Substitutions in a minibinder designed against a Pedobacter cryoconitis isomerase

The target was an isomerase from Pedobacter cryoconitis, possibly a single domain of the full protein.

Target sequence: MQTIEESITQYGKAWSTKGLENIKMALKNCWTPVSTYVDTQNDMITGIDDLAAHINELHEQTPGNKLQQLSKVDHHHNSGRFSWEFTGPDGKKIPGMDFLEFNDQNQITSIVGFFGPFTDL

The binding site spanned a target helix (D50, A53, H54, E57, L58, Q61), strand residues (F86, K92, K93, I94, P95, F115) and loop residues (Q41, N42, D43, T62, D90, P117). The binder was a helical miniprotein of 74 residues.

Starting binder sequence: SEERERRKRALERKLEAVKAEYEAVAAELEAIGDDGSEEARELRERLRALKRSIAVLKFLLSVFDIEEARERQQ

In silico complex, binder last:
């Protein structure tokens, strides 16, 4: 059984993989048919096929983009978080973070993504 | 920069075009009735694809806004 750290690595690989079917394969062991993804710009996306379609659309709109995990997964009680960075094709960088939930098989069951730096007090 | 502004304007134009297509397809689905027909199913699939495109375009436009805010703080 893979660890949650390995599941997040596979999840990150899906975001850096080109081709719809390749993306689906990268999600196969870390995502489920009922897993959900949401961020500031999306209503909830459910399942492997629809998440893969979303990722594929991003690659088509921004060839040369990069999404890179910047932190280890910090987790407890089947919830976790990690930070990431989006780099556009012109080299501009946006930080972000994901909140996640995962099951006892360490498959990711939900991702809530947040874009941009934290707002100062 | 002029290149960044040109890219932003291109994305804005594309977003407006995709939104307009979304509205047209949604109106067609309403006109024929959102039922179990093959025609309605095809229109629902098209709406899902357009919504996906809208979400990605909005994200890409937000990148410009975040970059501009960060530059003002330098």

All structures and binding outcomes described here were computed, not measured. At the start, the binder's second helix made most of the contacts, laying V56, F59, L60 and V63 against a largely nonpolar patch around target L58, F86, I94 and F115. Each variant was built on the best design so far, termed the incumbent, and compared with it. Substitutions always refer to the binder.

Variant 1 was A55→G + I66→Y, both in the second helix. Binder A55 grazed target Q41 and N42, and I66 rested on target I94. The predicted outcome was a more stable complex, and the variant became the incumbent. G55 remained marginal, whereas Y66 extended across target K93, I94, P95 and P117. Aromatic rings pack well against proline, so the tyrosine was a plausible contributor, although the two substitutions were not tested separately.

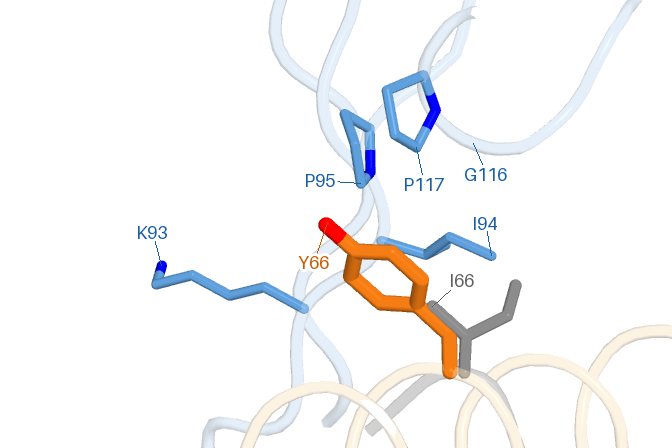
I66→Y beside target K93, I94, P95 and P117, with the old side chain in gray, the new one in orange and target residues in blue. The close-ups each come from a single predicted structure, whose polar contacts are dashed; the discussion ignores those that don't recur across predictions.

Variant 2, E67→H, replaced a glutamate that lay against target K92 and hydrogen-bonded to the backbone of target K93. According to the structural model, binding was essentially unaffected, and the incumbent was retained. Histidine reproduced both interactions, suggesting that a negative charge was not needed here.

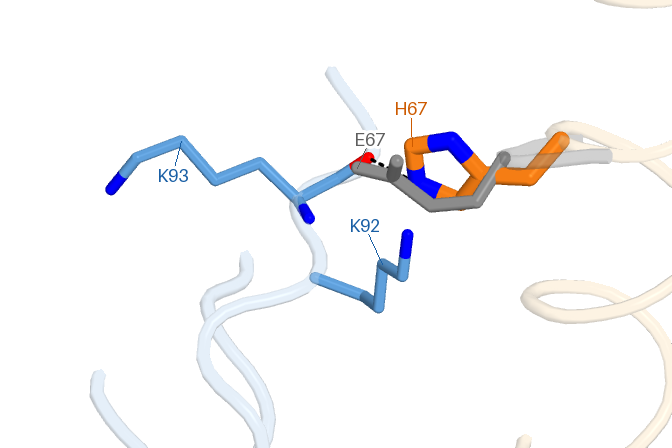
E67→H beside target K92 and K93.

Variant 3 was K14→L + E67→Y. Binder K14, in the first helix, hydrogen-bonded to target Q61, while E67 engaged target K92 and K93. This binder was predicted to bind far more weakly than the incumbent. Y67 kept the backbone hydrogen bond, but L14 could not bond to Q61, and binder R7, F59 and V63 each lost some packing. Either the missing polar group or the bulky ring could have shifted the binder.

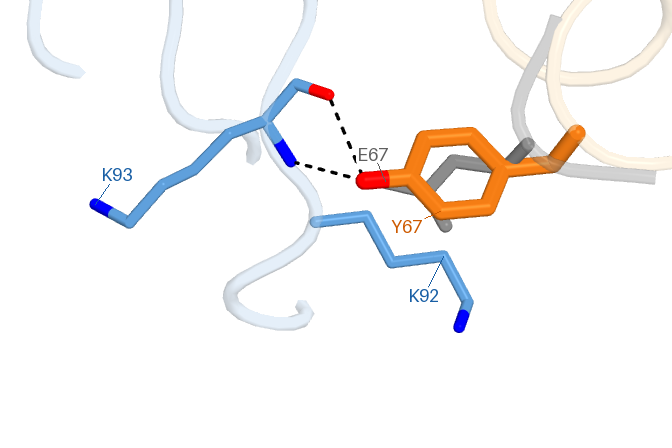
E67→Y with target K92 and K93.

Variant 4, L57→D + L60→K, altered the middle of the second helix, where L57 brushed target Q61 and L60 sat against target T62 and F86. The pair was expected to make the binder less potent. D57 had no lasting contact, and K60 hydrogen-bonded to target Q61 but left F86. Binder S53 also lost its bond to target E57. Charged groups probably suited this edge of the nonpolar patch poorly.

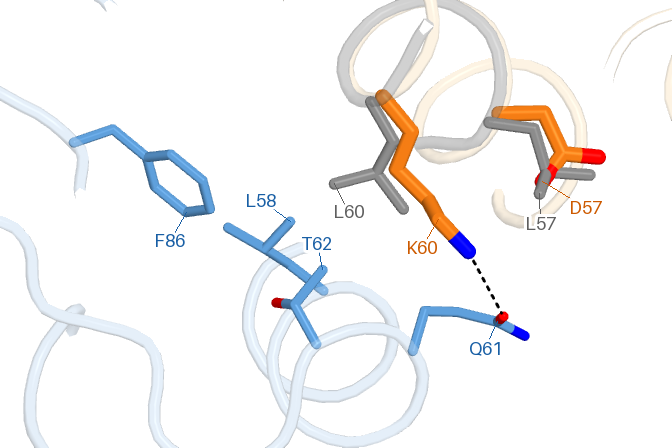
L57→D + L60→K near target L58, Q61, T62 and F86.

Variant 5, L57→F, changed only the leucine that skimmed target Q61. The computed outcome was a complex of similar stability, so the incumbent stood. The ring lay more fully against Q61, and binder R52 formed a salt bridge with target D50, but these additions apparently offered little net benefit.

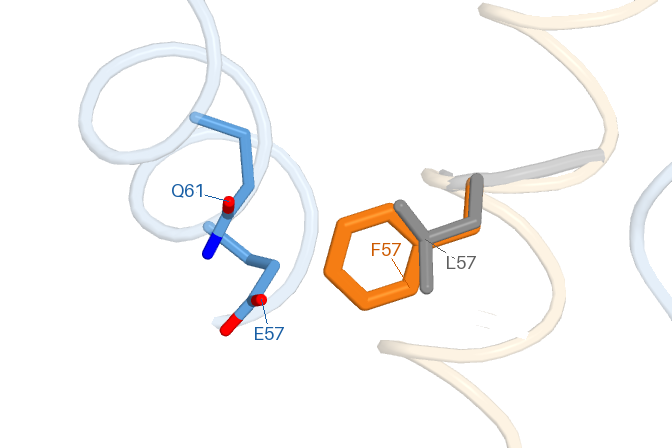
L57→F beside target E57 and Q61.

Variant 6, E67→N, again replaced the glutamate touching target K92 and the K93 backbone. In the model it increased binding, and it was carried forward. Asparagine preserved both contacts, and binder E71, a helical turn away, gained a salt bridge with target K92. A short, neutral side chain may have freed that lysine to pair with E71, which had not happened with the larger histidine or tyrosine.

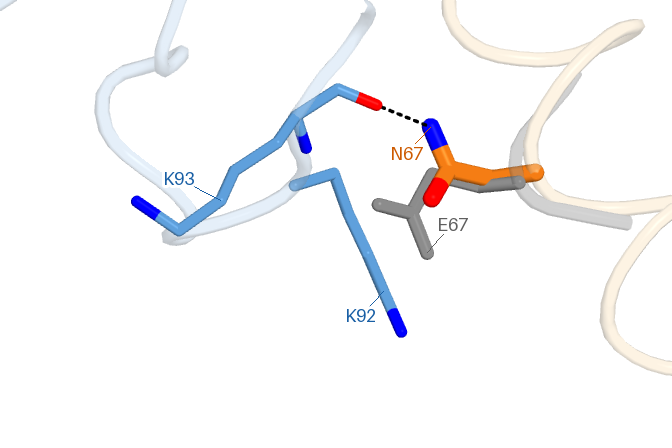
E67→N beside target K92 and K93.

Variant 7, Y66→L, exchanged the ring that covered target K93, I94, P95 and P117. On evaluation, predicted binding was weaker than the incumbent's. Leucine touched target I94, F115 and G116 but neither proline, and binder N67 lost its backbone hydrogen bond to target K93. This single substitution suggested that hydrophobicity alone could not replace the reach and flat face of tyrosine.

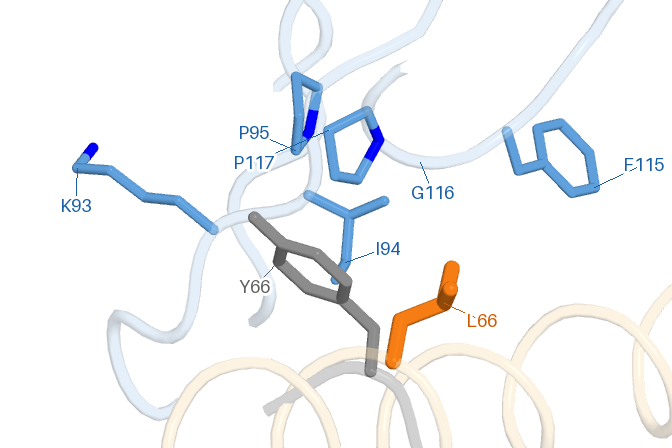
Y66→L among target I94, P95, F115, G116 and P117.

Variant 8, E12→Q, altered a first-helix residue with no persistent contact with the target. It was expected to leave the binder about equally potent and was not adopted. Glutamine made no lasting contact either, consistent with a position outside the interface.

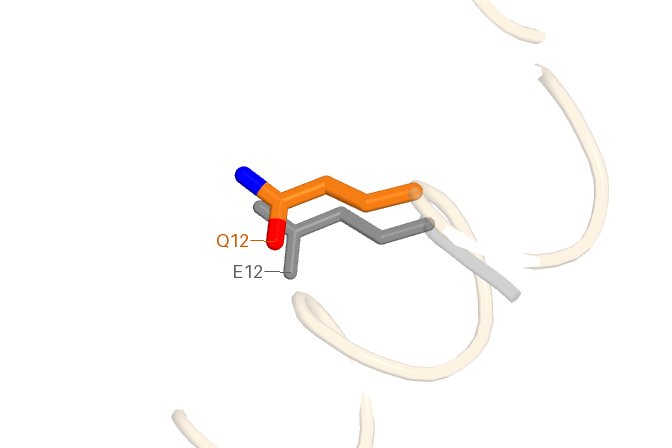
E12→Q, with no target residue near enough to be shown.

Variant 9 was R7→K + L57→F. Binder R7 formed a salt bridge from the first helix to target D90, and L57 now rested on target Q61. The modelled stability of the complex was about unchanged, and the incumbent remained. K7 lost the bridge, while F57 stayed on Q61 and binder R52 again paired with target D50. The bridge to D90 thus seemed dispensable, or its loss was offset.

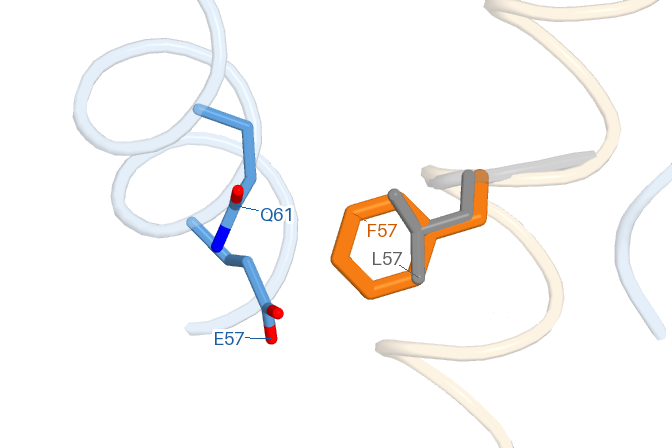
L57→F with target E57 and Q61.

Variant 10, L60→T + Y66→V, replaced the leucine against target T62 and the tyrosine spanning target P95 and P117. According to the model, binding decreased sharply. T60 still met T62, but V66 reached only target I94 and G116, and binder F59 lost contact with target Q41 and I94. Both new residues were smaller and β-branched, which may have cost helix stability as well as packing.

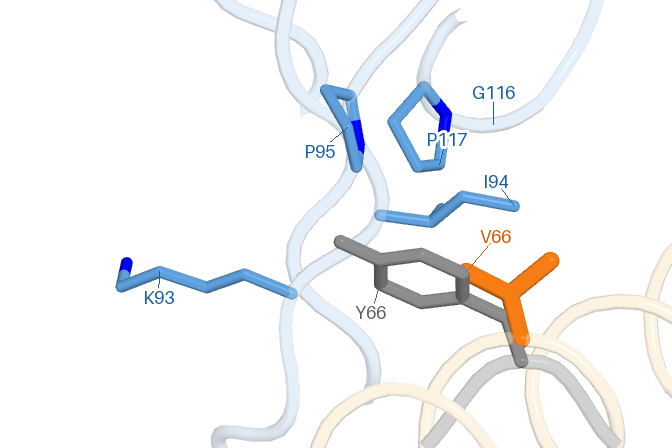
Y66→V near target K93, I94, P95, G116 and P117.

Variant 11 was Y66→E + R70→W. Binder Y66 lay over target K93, I94, P95 and P117, whereas R70 had no stable partner on the target. This binder was computed to bind much more weakly than the incumbent. E66 retained only I94, and W70 found no partner. A carboxylate was probably a poor match for this nonpolar surface, and the tryptophan offered no compensating contact.

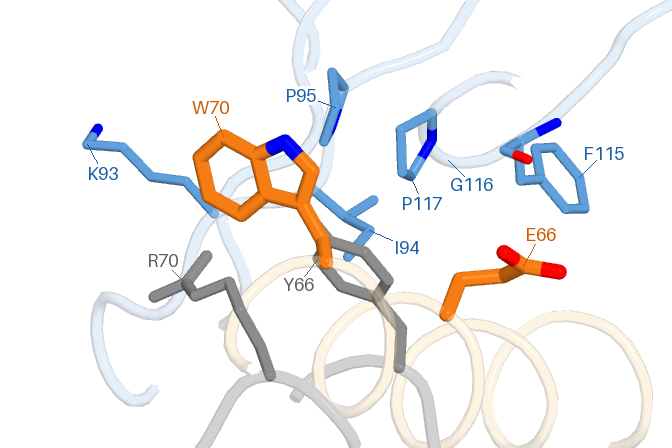
Y66→E + R70→W near target K93, I94, P95 and P117.

Variant 12, R48→K + Y66→Q, changed a second-helix arginine salt-bridged to target D50, along with the tyrosine on the target prolines. The combination was predicted to render the binder less potent. K48 preserved the bridge, while Q66 touched only target I94. Reduced packing at position 66 was the likelier cause, in keeping with the leucine result.

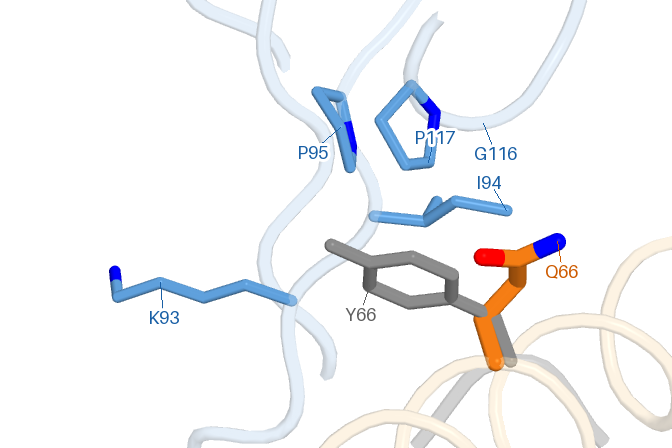
Y66→Q beside target K93, I94, P95 and P117.

Variant 13 was K14→Q + Y66→M. Binder K14 by now only grazed target Q61, and Y66 covered the target surface around P95. The predicted outcome was a greatly destabilized complex. Q14 remained marginal. Like leucine, M66 settled on target I94, F115 and G116, missing the prolines, and binder N67 lost its bond to target K93. The contacts did not explain why the decline exceeded that with leucine.

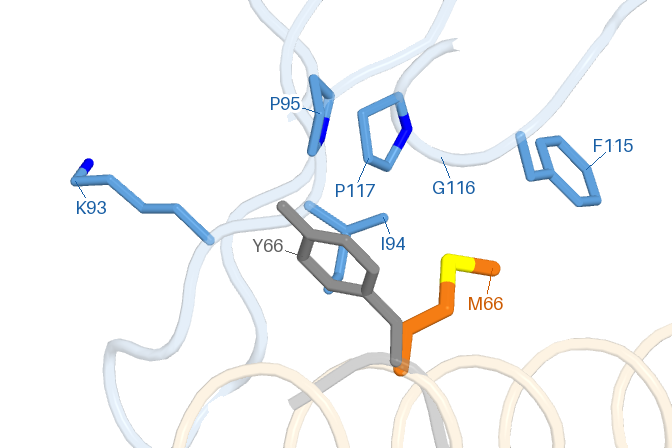
Y66→M among target I94, P95, F115, G116 and P117.

Variant 14, S53→D, replaced a second-helix serine that hydrogen-bonded to target E57. The structural model indicated decreased binding. The hydrogen bond disappeared, and the aspartate placed its negative charge close to that of E57, making repulsion a likely explanation.

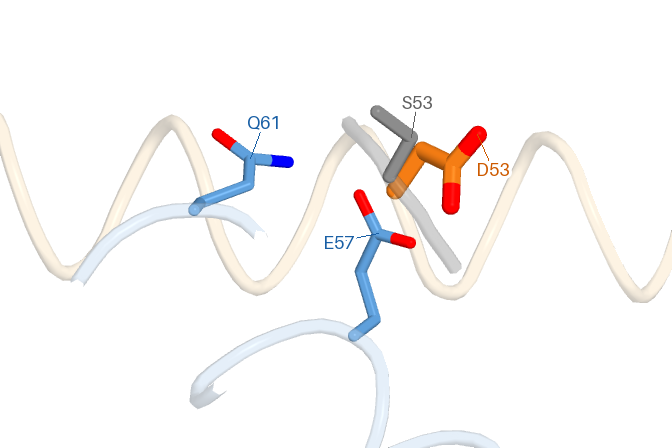
S53→D beside target E57 and Q61.

Variant 15 was V63→A + F64→W. Binder V63 nestled against target F86 and I94, while F64 only just reached target D90. Predicted binding was weaker than for the incumbent. A63 kept I94 but lost F86, and W64 leaned on target K92. The added peripheral contact probably could not make up for thinner packing at the nonpolar center, although neither change was isolated.

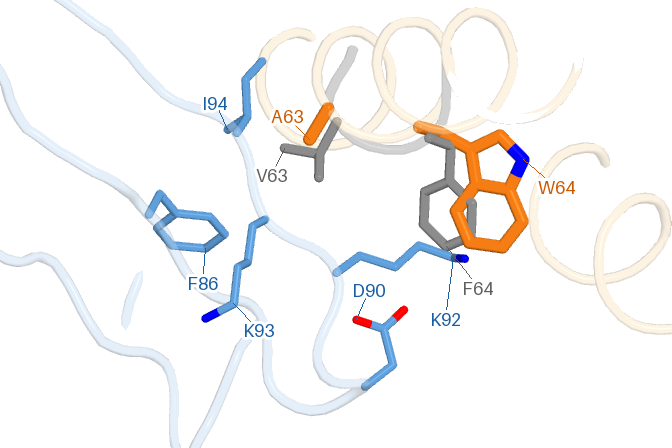
V63→A + F64→W near target F86, D90, K92 and I94.

Variant 16, L57→H + F59→W, changed the leucine on target Q61 and the phenylalanine lodged among target Q41, L58, F86, I94 and F115. The resulting binder was expected to be less potent. H57 stayed on Q61, while W59 reached target W15 but gave up Q41 and I94. The larger ring may have fitted the pocket less well, though histidine could also have contributed.

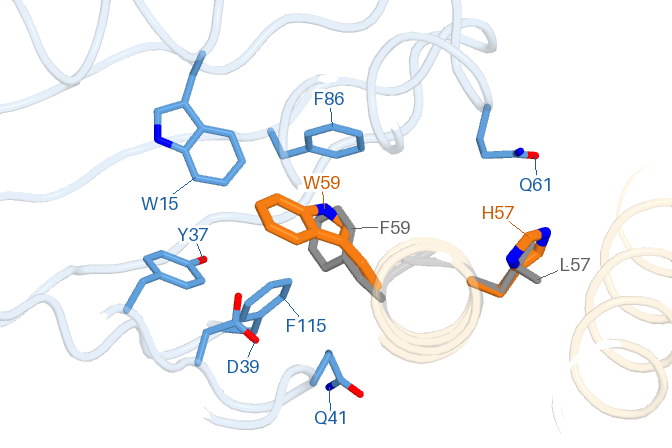
L57→H + F59→W with target W15, Q41, Q61, F86 and F115.

Variant 17 was R52→W + N67→Q. Binder R52 lay along target A53 and H54, and N67 engaged target K92 and the K93 backbone. The computed outcome was a far less stable complex. Q67 kept those contacts, and W52 spread further, onto target I45, D50 and E57, but binder K51 lost its salt bridge to target D43. The tryptophan may have disturbed its neighbor while removing a positive charge from an acidic region. A cost from the longer glutamine was also possible.

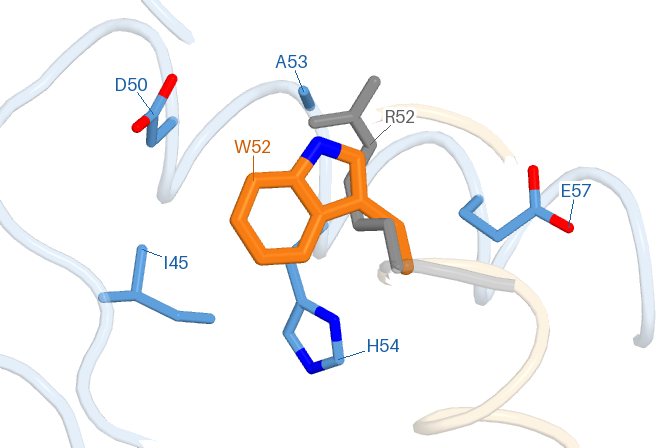
R52→W beside target I45, D50, A53, H54 and E57.

Variant 18, R48→K + L57→M, replaced the arginine paired with target D50 and the leucine against target Q61. According to the model, binding increased, and this variant became the incumbent. K48 maintained the salt bridge, M57 touched Q61 only lightly, and binder S53 gained a backbone hydrogen bond with Q61. Flexible methionine may have given that glutamine room to reorient, but the gain could not be assigned to either substitution alone.

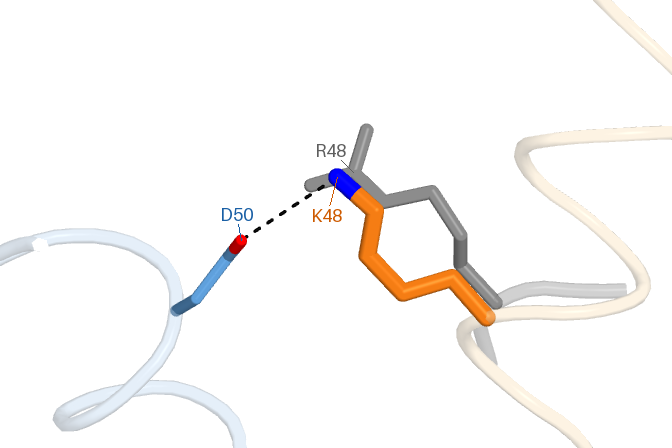
R48→K beside target D50.

Variant 19, S53→R, replaced a serine now hydrogen-bonded to target E57 and Q61. This binder was predicted to bind about as strongly as the incumbent, which was kept. Arginine gave up the side-chain hydrogen bonds but lay against E57 and retained the backbone bond with Q61. Unlike aspartate, it carried a charge compatible with E57, which may explain why it was tolerated.

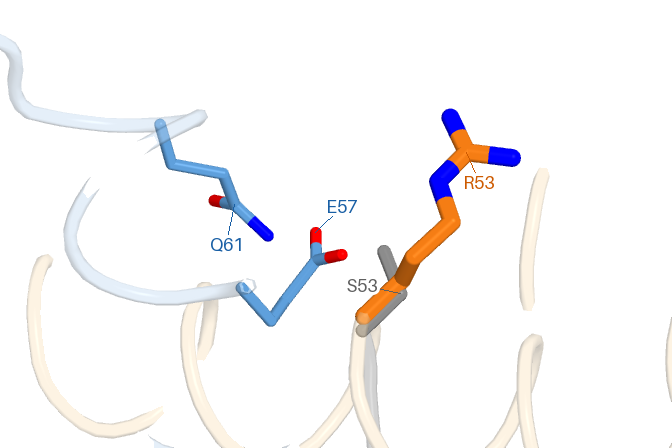
S53→R beside target E57 and Q61.

The best design overall was variant 18, carrying R48→K + A55→G + L57→M + I66→Y + E67→N. It was predicted to bind far better than the starting design, and its interface was modelled with confidence.

Final binder sequence: SEERERRKRALERKLEAVKAEYEAVAAELEAIGDDGSEEARELRERLKALKRSIGVMKFLLSVFDYNEARERQQ

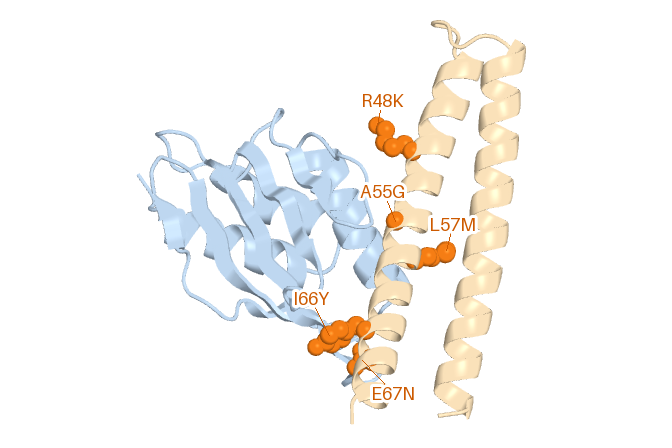
The final complex, with the target in pale blue, the binder in pale orange and side chains that differ from the start as orange spheres.

Taken together, the predictions favored a helix presenting well-fitted nonpolar side chains, binder V56, F59, L60 and V63, to the patch around target L58, F86, I94 and F115, although V56 was never varied. The clearest preference was for tyrosine at binder position 66, reaching target P95 and P117, with a short, neutral asparagine at 67 bonding to the target backbone. Around this core, the favored design placed binder K48 and K51 opposite target D50 and D43, and binder E71 opposite target K92. Binder position 53 accepted serine or arginine, and 57 accepted leucine, phenylalanine or methionine. The predictions argued against leucine at 66 and an acid at 53. On the less direct evidence of paired substitutions, they also disfavored other nonaromatic residues at 66, charged or polar residues at 57 and 60, a smaller side chain at 63, and tryptophan at 52 or 59, even where it reached new target surface.